Q: The target is a bacterial isochorismatase associated with the siderophore enterobactin, possibly a single domain of it: MSEIPGTKEELRALIAEKLEIDPGEIADDDDLIEWGLNSVTTMGLAGRWRRAGLDVDAKTLVRNVTVNGWWALLAAA

The starting binder is a nanobody: QVQLQESGGGLVQAGGSLRLSCAASGNLEGLFSMGWYRQAPGKEREFVASIRSNGKTNYADSVKGRFTISRDNAKNTVYLQMNSLKPEDTAVYYCAVLRRRPGVGGPLERYWGQGTQVTVSS

A model of the two together, with the target as the first chain:
């Protein structure tokens, strides 16, 4: 059971779930803050992923709040 | 409150075209996006297309290249031009609006129309 999305589509689905929208509504370069993604949710996800072993920093996530930006970080780990 | 009125649905042969319209009225302060969803019998409602207040558009993969969303800001009306229609496009099409409630940190609120039937015969 993976705590970390293994594909961009899994990441999109997780984000869409947090935003209570359909994954298809989000473009890969959309600013998720405009969609209502808050810093508490972002920091919570960063913490979950760090506990699962991913070397990801919450500061990095809040600078690139897009599906593309987050996937690039997750895929590089 | 937001009221949505869809029109333009109907029966069309495969390969044909239809244009859906949705007029929005009521309190449109904080309008974020307008768009279309559809629901075929026995399936979940799925995203089709949206247009943001800044003009940015987004489409589901299944309709890219065939459907075009546009908006007339003066009339608060969104249009969905549907070309090269396939039987798989048969569904009830729903207009949807997202609006950010005035105030600090307000969430986006979604409003739905009543739906319009699109039937594509083979």
């Amino acid at each position: 059971m993976s705590e970390i999305p293994g594909t961009k589509e899994e990441l999109r689905a997780l984000i869409a779930e947090k935003l209570e929208i359909d994954p298809g509504e989000i473009a890969d370069d959309d600013d998720l803050i405009e969609w209502g993604l808050n810093s508490v949710t972002t920091m919570g996800l960063a913490g979950r992923w760090r506990r699962a072993g991913l070397d990801v920093d919450a500061k990095t996530l809040v600078r690139n709040v897009t599906v593309n930006g987050w996937w690039a970080l997750l895929a590089a780990a | 409150q937001v009221q949505l009125q869809e029109s333009g649905g109907g029966l069309v042969q495969a390969g044909g075209s239809l244009r859906l319209s949705c007029a929005a009225s009521g309190n449109l302060e904080g309008l974020f996006s307008m768009g279309w969803y559809r629901q075929a019998p026995g399936k979940e409602r799925e995203f089709v297309a949206s247009i943001r207040s800044n003009g940015k558009t987004n489409y589901a993969d299944s309709v890219k290249g065939r459907f075009t969303i546009s908006r007339d800001n003066a009339k608060n009306t969104v249009y969905l031009q549907m070309n090269s229609l396939k039987p798989e496009d048969t569904a009830v099409y729903y207009c949807a609006v997202l609006r950010r409630r005035p105030g600090v940190g307000g969430p986006l609120e979604r409003y739905w129309g009543q739906g319009t039937q699109v039937t594509v015969s083979s």

What is the site like?

A: It includes the target's G24, E25, I33, E34 and W35 in helices, and D22, I26, A27, D30 and G36 in loops, mixing acidic and hydrophobic side chains. Numbering is sequential along each chain and follows no antibody scheme. Every structure and binding outcome here comes from computation rather than experiment.

Q: The starting nanobody is our template, the best design so far. What does N58D in its CDR2 do?

A: It underperforms in silico and is dropped. The mutation turns a neutral amide into a negative carboxylate, which might be unwelcome near an acidic surface. Neither the template nor the variant can be placed reliably on the target, though, so no contacts support that guess.

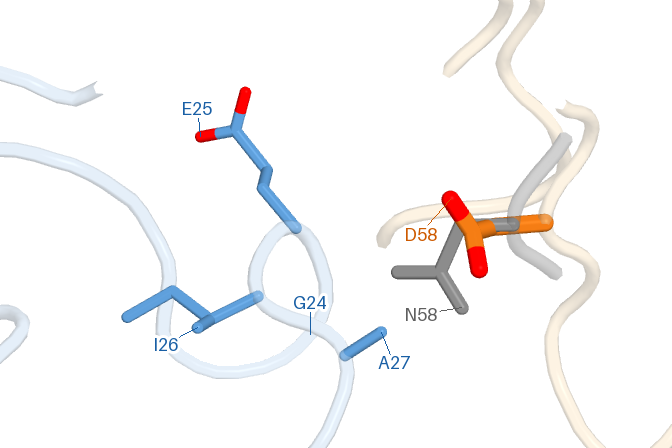
Binder mutation N58D, with the old side chain in gray, the new one in orange and target residues G24, E25, I26 and A27 in blue. These views use one predicted model apiece and draw its polar contacts as dashes; the text follows the consensus of the predictions, so the two can differ.

Q: What about F32N+K56N, in CDR1 and CDR2?

A: The pair underperforms the template. An aromatic ring and a positive charge both give way to small amides, but with the docking uncertain before and after, the cause stays open.

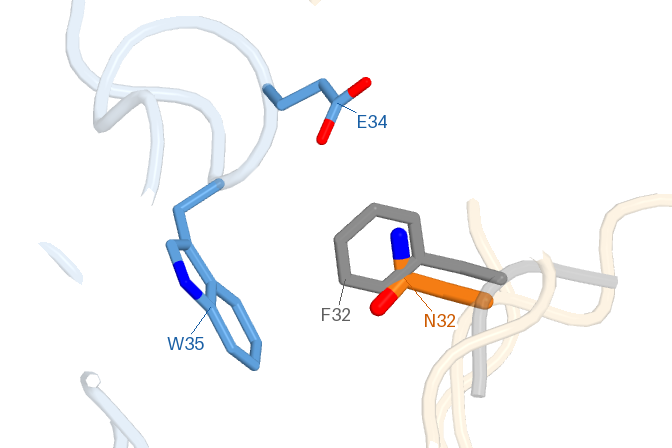
Binder mutation F32N with target residues E34 and W35.

Q: And R52K, in CDR2?

A: It comes out about level, so the template keeps R52. Lysine retains the positive charge while giving up the branched guanidinium group. There is no dependable pose to show what either touches.

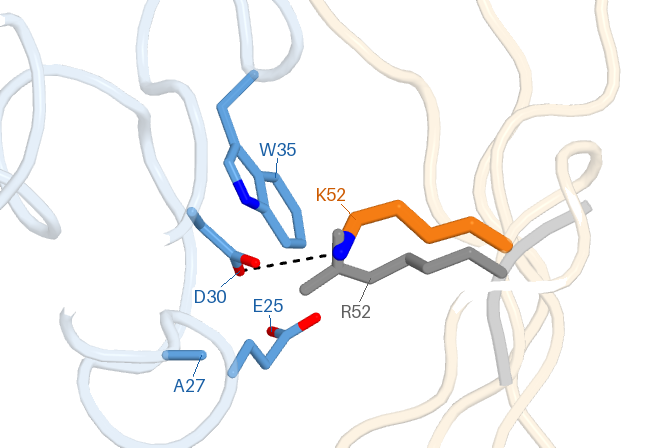
Binder mutation R52K with target residues E25, A27, D30 and W35.

Q: How does R52N+K56R+R110Y fare?

A: This round underperforms, and the template stands. CDR2 loses a positive charge at 52 and keeps one at 56, while CDR3 trades a charge for an aromatic ring at 110. The binding mode remains unresolved, so contacts offer no explanation.

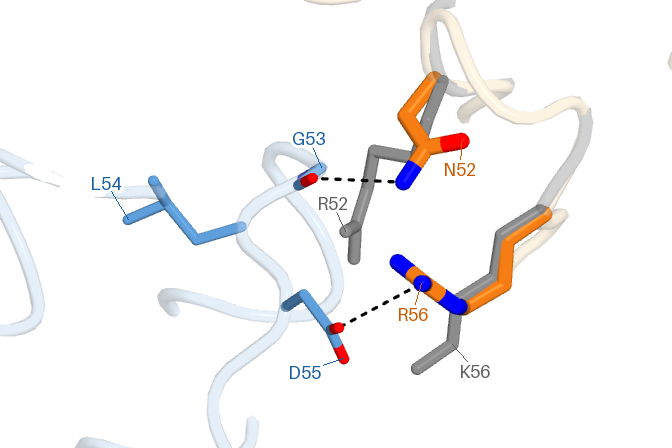
Binder mutations K56R and R52N, with the old binder laid onto the new pose, beside target residues G53, L54 and D55.

Q: What happens with L31I+G106P, in CDR1 and CDR3?

A: It outperforms in silico and becomes the template. The nanobody now has a credible pose, in which its I31 makes no lasting target contact and its P106 just grazes target E20. Proline restricts a backbone that glycine leaves flexible, so it may steady CDR3, but this round cannot separate the mutations.

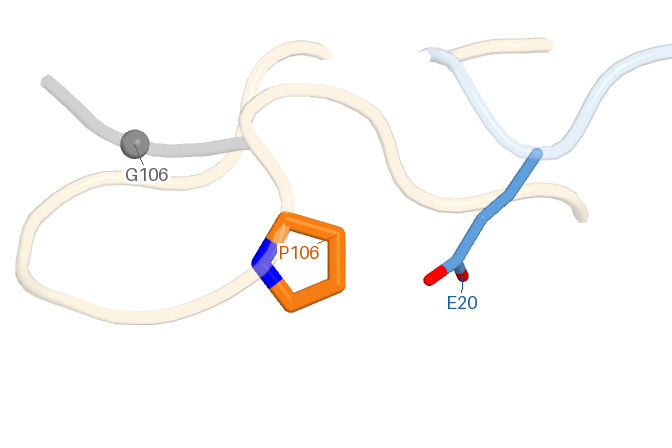
Binder mutation G106P, with the old binder laid onto the new pose, beside target residue E20.

Q: On that template, what does F32Y+P107R do?

A: It underperforms by a wide margin and is discarded. In the template, F32 rests against target E34 and W35, and P107 in CDR3 lies on target G36. The variant has no reliable placement. An added hydroxyl at 32 or a long, charged side chain at 107 could disturb that packing.

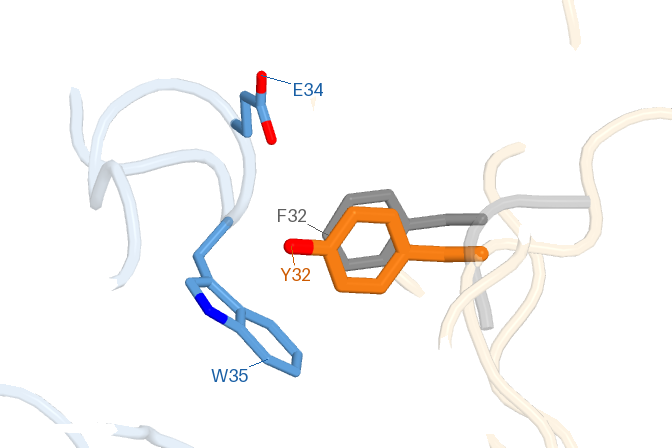
Binder mutation F32Y with target residues E34 and W35.

Q: And L108E alone, in CDR3?

A: The template far outperforms it. Binder L108 packs against target W35, and with glutamate there the pose becomes uncertain. A likely reason is that a carboxylate replaces hydrophobic packing and brings negative charge to an already acidic site.

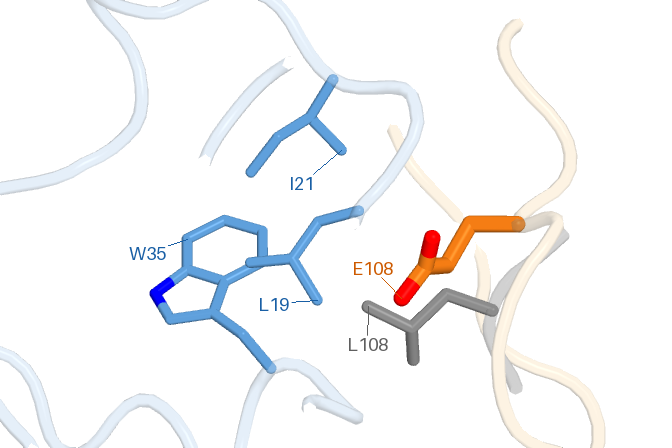
Binder mutation L108E with target residues L19, I21 and W35.

Q: What comes of F32N+L98F, in CDR1 and CDR3?

A: It underperforms heavily, leaving the template as it is. Binder F32 contacts target E34 and W35, and binder L98 also leans on W35. With a ring removed at 32 and another added at 98, no clear pose remains. Packing around the tryptophan may be spoiled by either change.

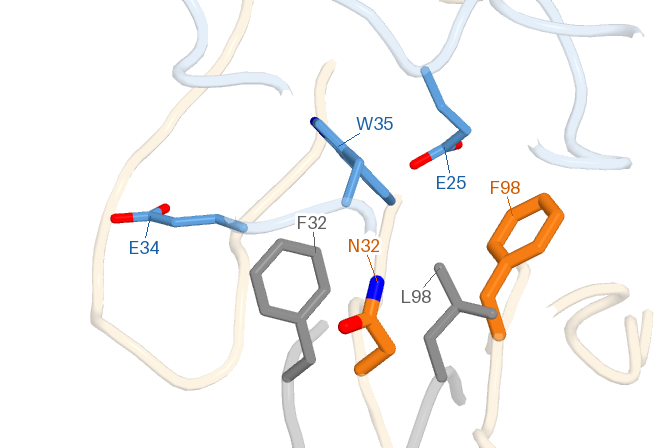
Binder mutations L98F and F32N with target residues E25, E34 and W35.

Q: How about R110V, in CDR3?

A: It roughly matches the template and is not carried forward. Binder R110 forms a salt bridge with target E25, whereas valine makes no consistent contact. Elsewhere, binder S50 gains a hydrogen bond to E25 as binder Y37 stops packing on it. Binder P107 shifts from target G36 to E20, and P106 takes its place on G36. These adjustments may offset the loss, or the bridge may contribute little.

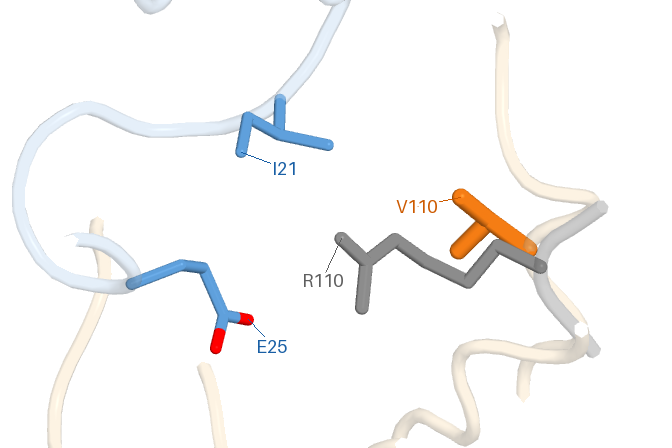
Binder mutation R110V with target residues I21 and E25.

Q: What does K56R+R100I+P107N give, across CDR2 and CDR3?

A: A design that greatly underperforms in silico and is set aside. The template's K56 forms salt bridges with target D29 and D30, its R100 hydrogen-bonds to the backbone of target E34, and its P107 sits on target G36. The variant cannot be docked with confidence. Isoleucine cannot supply that side-chain hydrogen bond, but any of the mutations could be responsible.

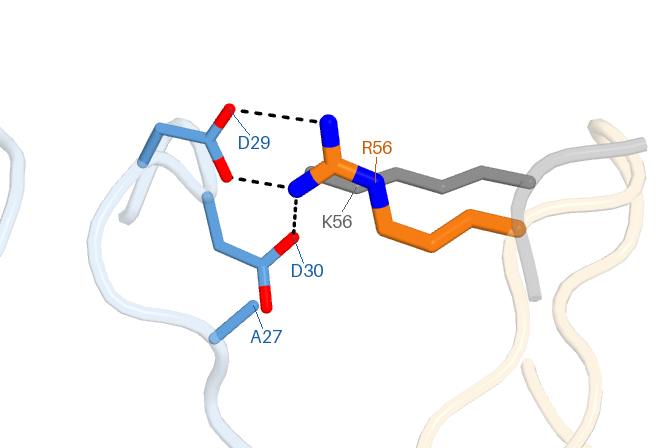
Binder mutation K56R with target residues A27, D29 and D30.

Q: And N58F, in CDR2?

A: It outperforms by a large margin and is the new template. Binder N58 hydrogen-bonds to the backbone of target G24 and E25, while phenylalanine instead packs against target A27. Covering that small nonpolar side chain with a ring plausibly pays better than hydrogen bonds that water could also supply.

The wider interface adjusts too, which may contribute. Binder F47 gains packing on target D22, binder R100 a salt bridge with target E34, and binder P106 packing on target I33. Meanwhile, the binder's F32, Y37 and R52 lose their packing on the target's E34, D22 and W35, respectively.

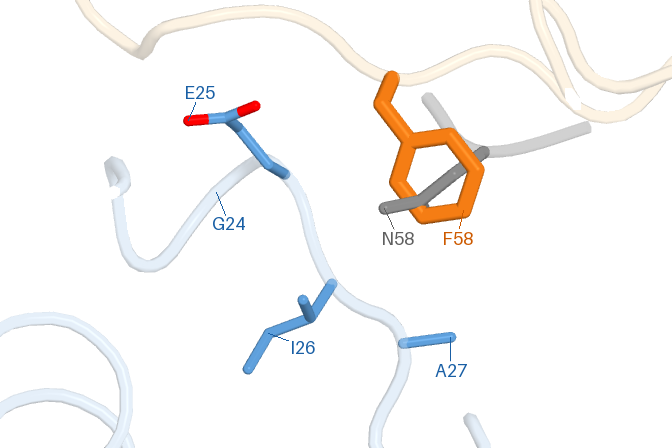
Binder mutation N58F with target residues G24, E25, I26 and A27.

Q: What about I31L, restoring the original CDR1 residue?

A: The result is essentially unchanged, and I31 stays. Neither isomer keeps in contact with the target. This suggests that G106P drove the earlier gain from L31I+G106P, although the template has changed since then.

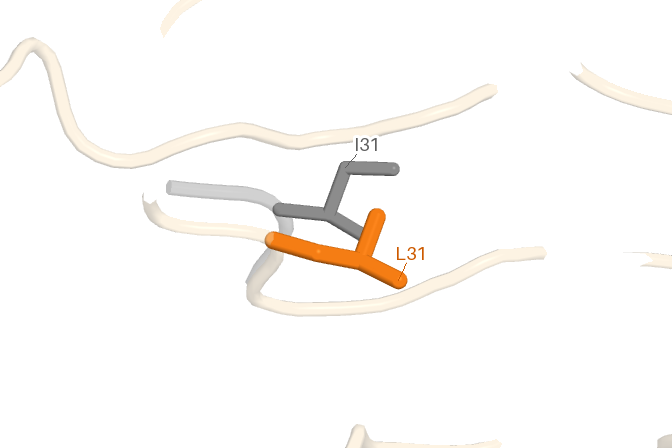
Binder mutation I31L, with no target residue close enough to be drawn.

Q: How does L108T do in CDR3?

A: It underperforms severely, so leucine stays. In this template, L108 packs against target E34 and shares a backbone-to-backbone hydrogen bond with it. Threonine could in principle keep that bond, yet the variant has no trustworthy pose. Taken with L108E, this suggests that leucine's nonpolar bulk helps seat the loop in a way these polar replacements cannot.

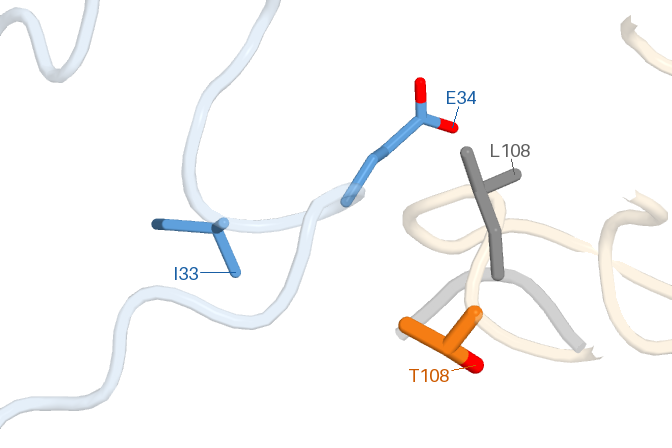
Binder mutation L108T, with the variant laid onto the earlier design's pose, beside target residues I33 and E34.

Q: And F32L+L98Y?

A: The template outperforms this pair by far and is retained. Binder F32 and L98 both press on target W35, and the variant's position on the target is unresolved. As with F32N+L98F, a ring leaves 32 while one arrives at 98, so lost packing and new crowding are both possible explanations.

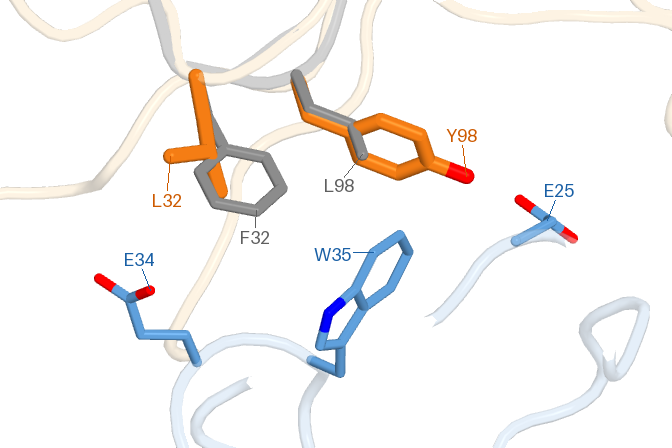
Binder mutations L98Y and F32L, with the variant laid onto the earlier design's pose, beside target residues E25, E34 and W35.

Q: What happens with L98R+P107I+E109Q, all in CDR3?

A: The combination outperforms in silico and takes over as the template. Binder R98 packs on target W35 as leucine does, and adds a salt bridge with target E25. Arginine's long, flexible stem and charged tip seem suited to an aromatic ring beside an acid. Binder I107 settles on target G36, where proline only brushes the stretch from I33 to G36. Neither E109 nor Q109 has a stable target contact, though removing a negative charge may help near this surface.

In exchange, binder F47 loses packing on target G24, binder P106 loses packing on target E34, and binder R110 gives up its bridge to E25. No single mutation can be credited with the net gain.

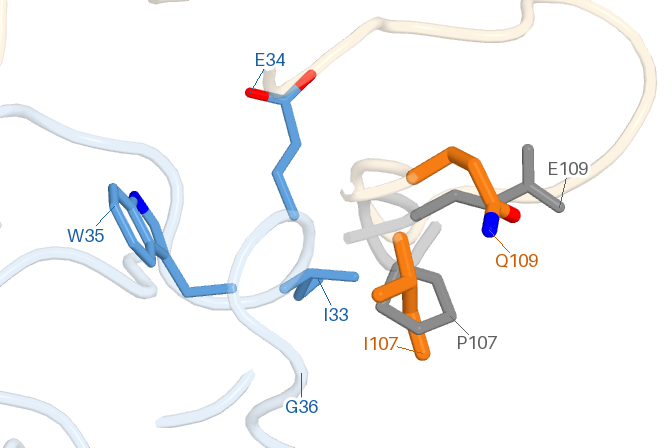
Binder mutations P107I and E109Q with target residues I33, E34, W35 and G36.

Q: What does R100F do in the same loop?

A: It underperforms, and R100 is kept. Arginine both packs against target E34 and forms a salt bridge with it. Phenylalanine preserves only the packing, and binder P106 also comes off target I33. The charge pairing appears to provide something that bulk alone does not.

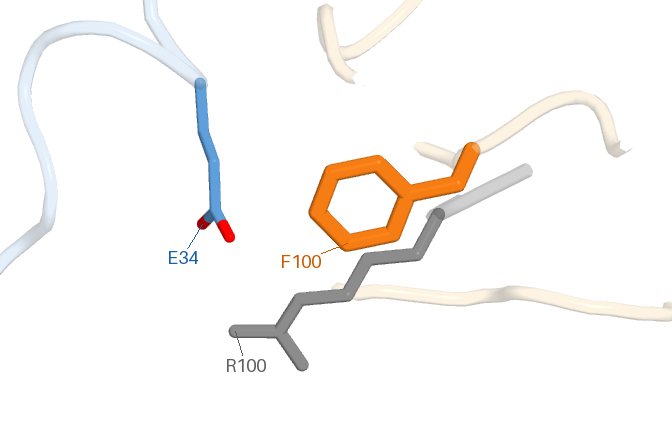
Binder mutation R100F with target residue E34.

Q: And F32L+R52K, in CDR1 and CDR2?

A: In silico it underperforms sharply and is not adopted. The template's F32 lies against target W35, while its R52 hydrogen-bonds to the backbone of target E25 and forms a salt bridge with target D30. The variant has no dependable pose. Leucine may cover the tryptophan less well, or lysine may fail to span arginine's partners. R52K alone makes little difference to the starting design, but that design has no settled pose to lose, so neither mutation is cleared.

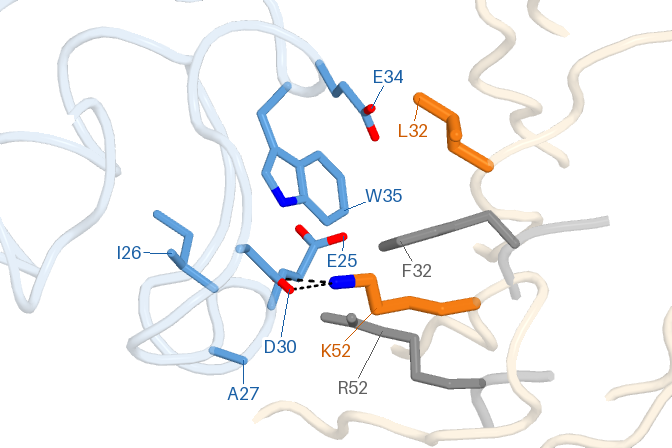
Binder mutations R52K and F32L with target residues E25, I26, A27, D30, E34 and W35.

Q: Which design is best overall?

A: The one carrying L31I+N58F+L98R+G106P+P107I+E109Q, which far outperforms the start in silico and has a confidently predicted interface: QVQLQESGGGLVQAGGSLRLSCAASGNLEGIFSMGWYRQAPGKEREFVASIRSNGKTFYADSVKGRFTISRDNAKNTVYLQMNSLKPEDTAVYYCAVRRRRPGVGPILQRYWGQGTQVTVSS

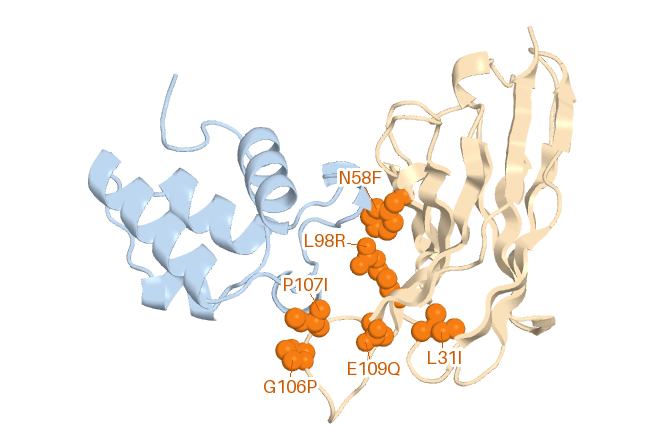
The whole final complex, with the target in pale blue, the binder in pale orange and side chains that differ from the start as orange spheres.

Q: So what does this target want from a binder?

A: The predictions favor arginines facing its acids, with hydrophobic packing alongside. Binder R52 pairs with target D30, R98 with target E25, and R100 with target E34. Target W35 is covered by binder F32 and R98. An aromatic ring at binder 58, against target A27, gives the clearest gain from a single mutation. Framework aromatics take part too: Y37 hydrogen-bonds to and packs on target E25, and F47 rests on target D22 and E25.

Along the target's I33 to G36, the predictions favor a nonpolar run of binder P106, I107 and L108, with L108 also bonding backbone to backbone with target E34. Binder positions 31 and 110 tolerate the single swaps tried.

They disfavor an acid at binder 58, glutamate or threonine at 108, and trading R100's charge for a ring. Replacing F32 or putting an aromatic at 98 also looks risky, although those changes appear only in combination with others.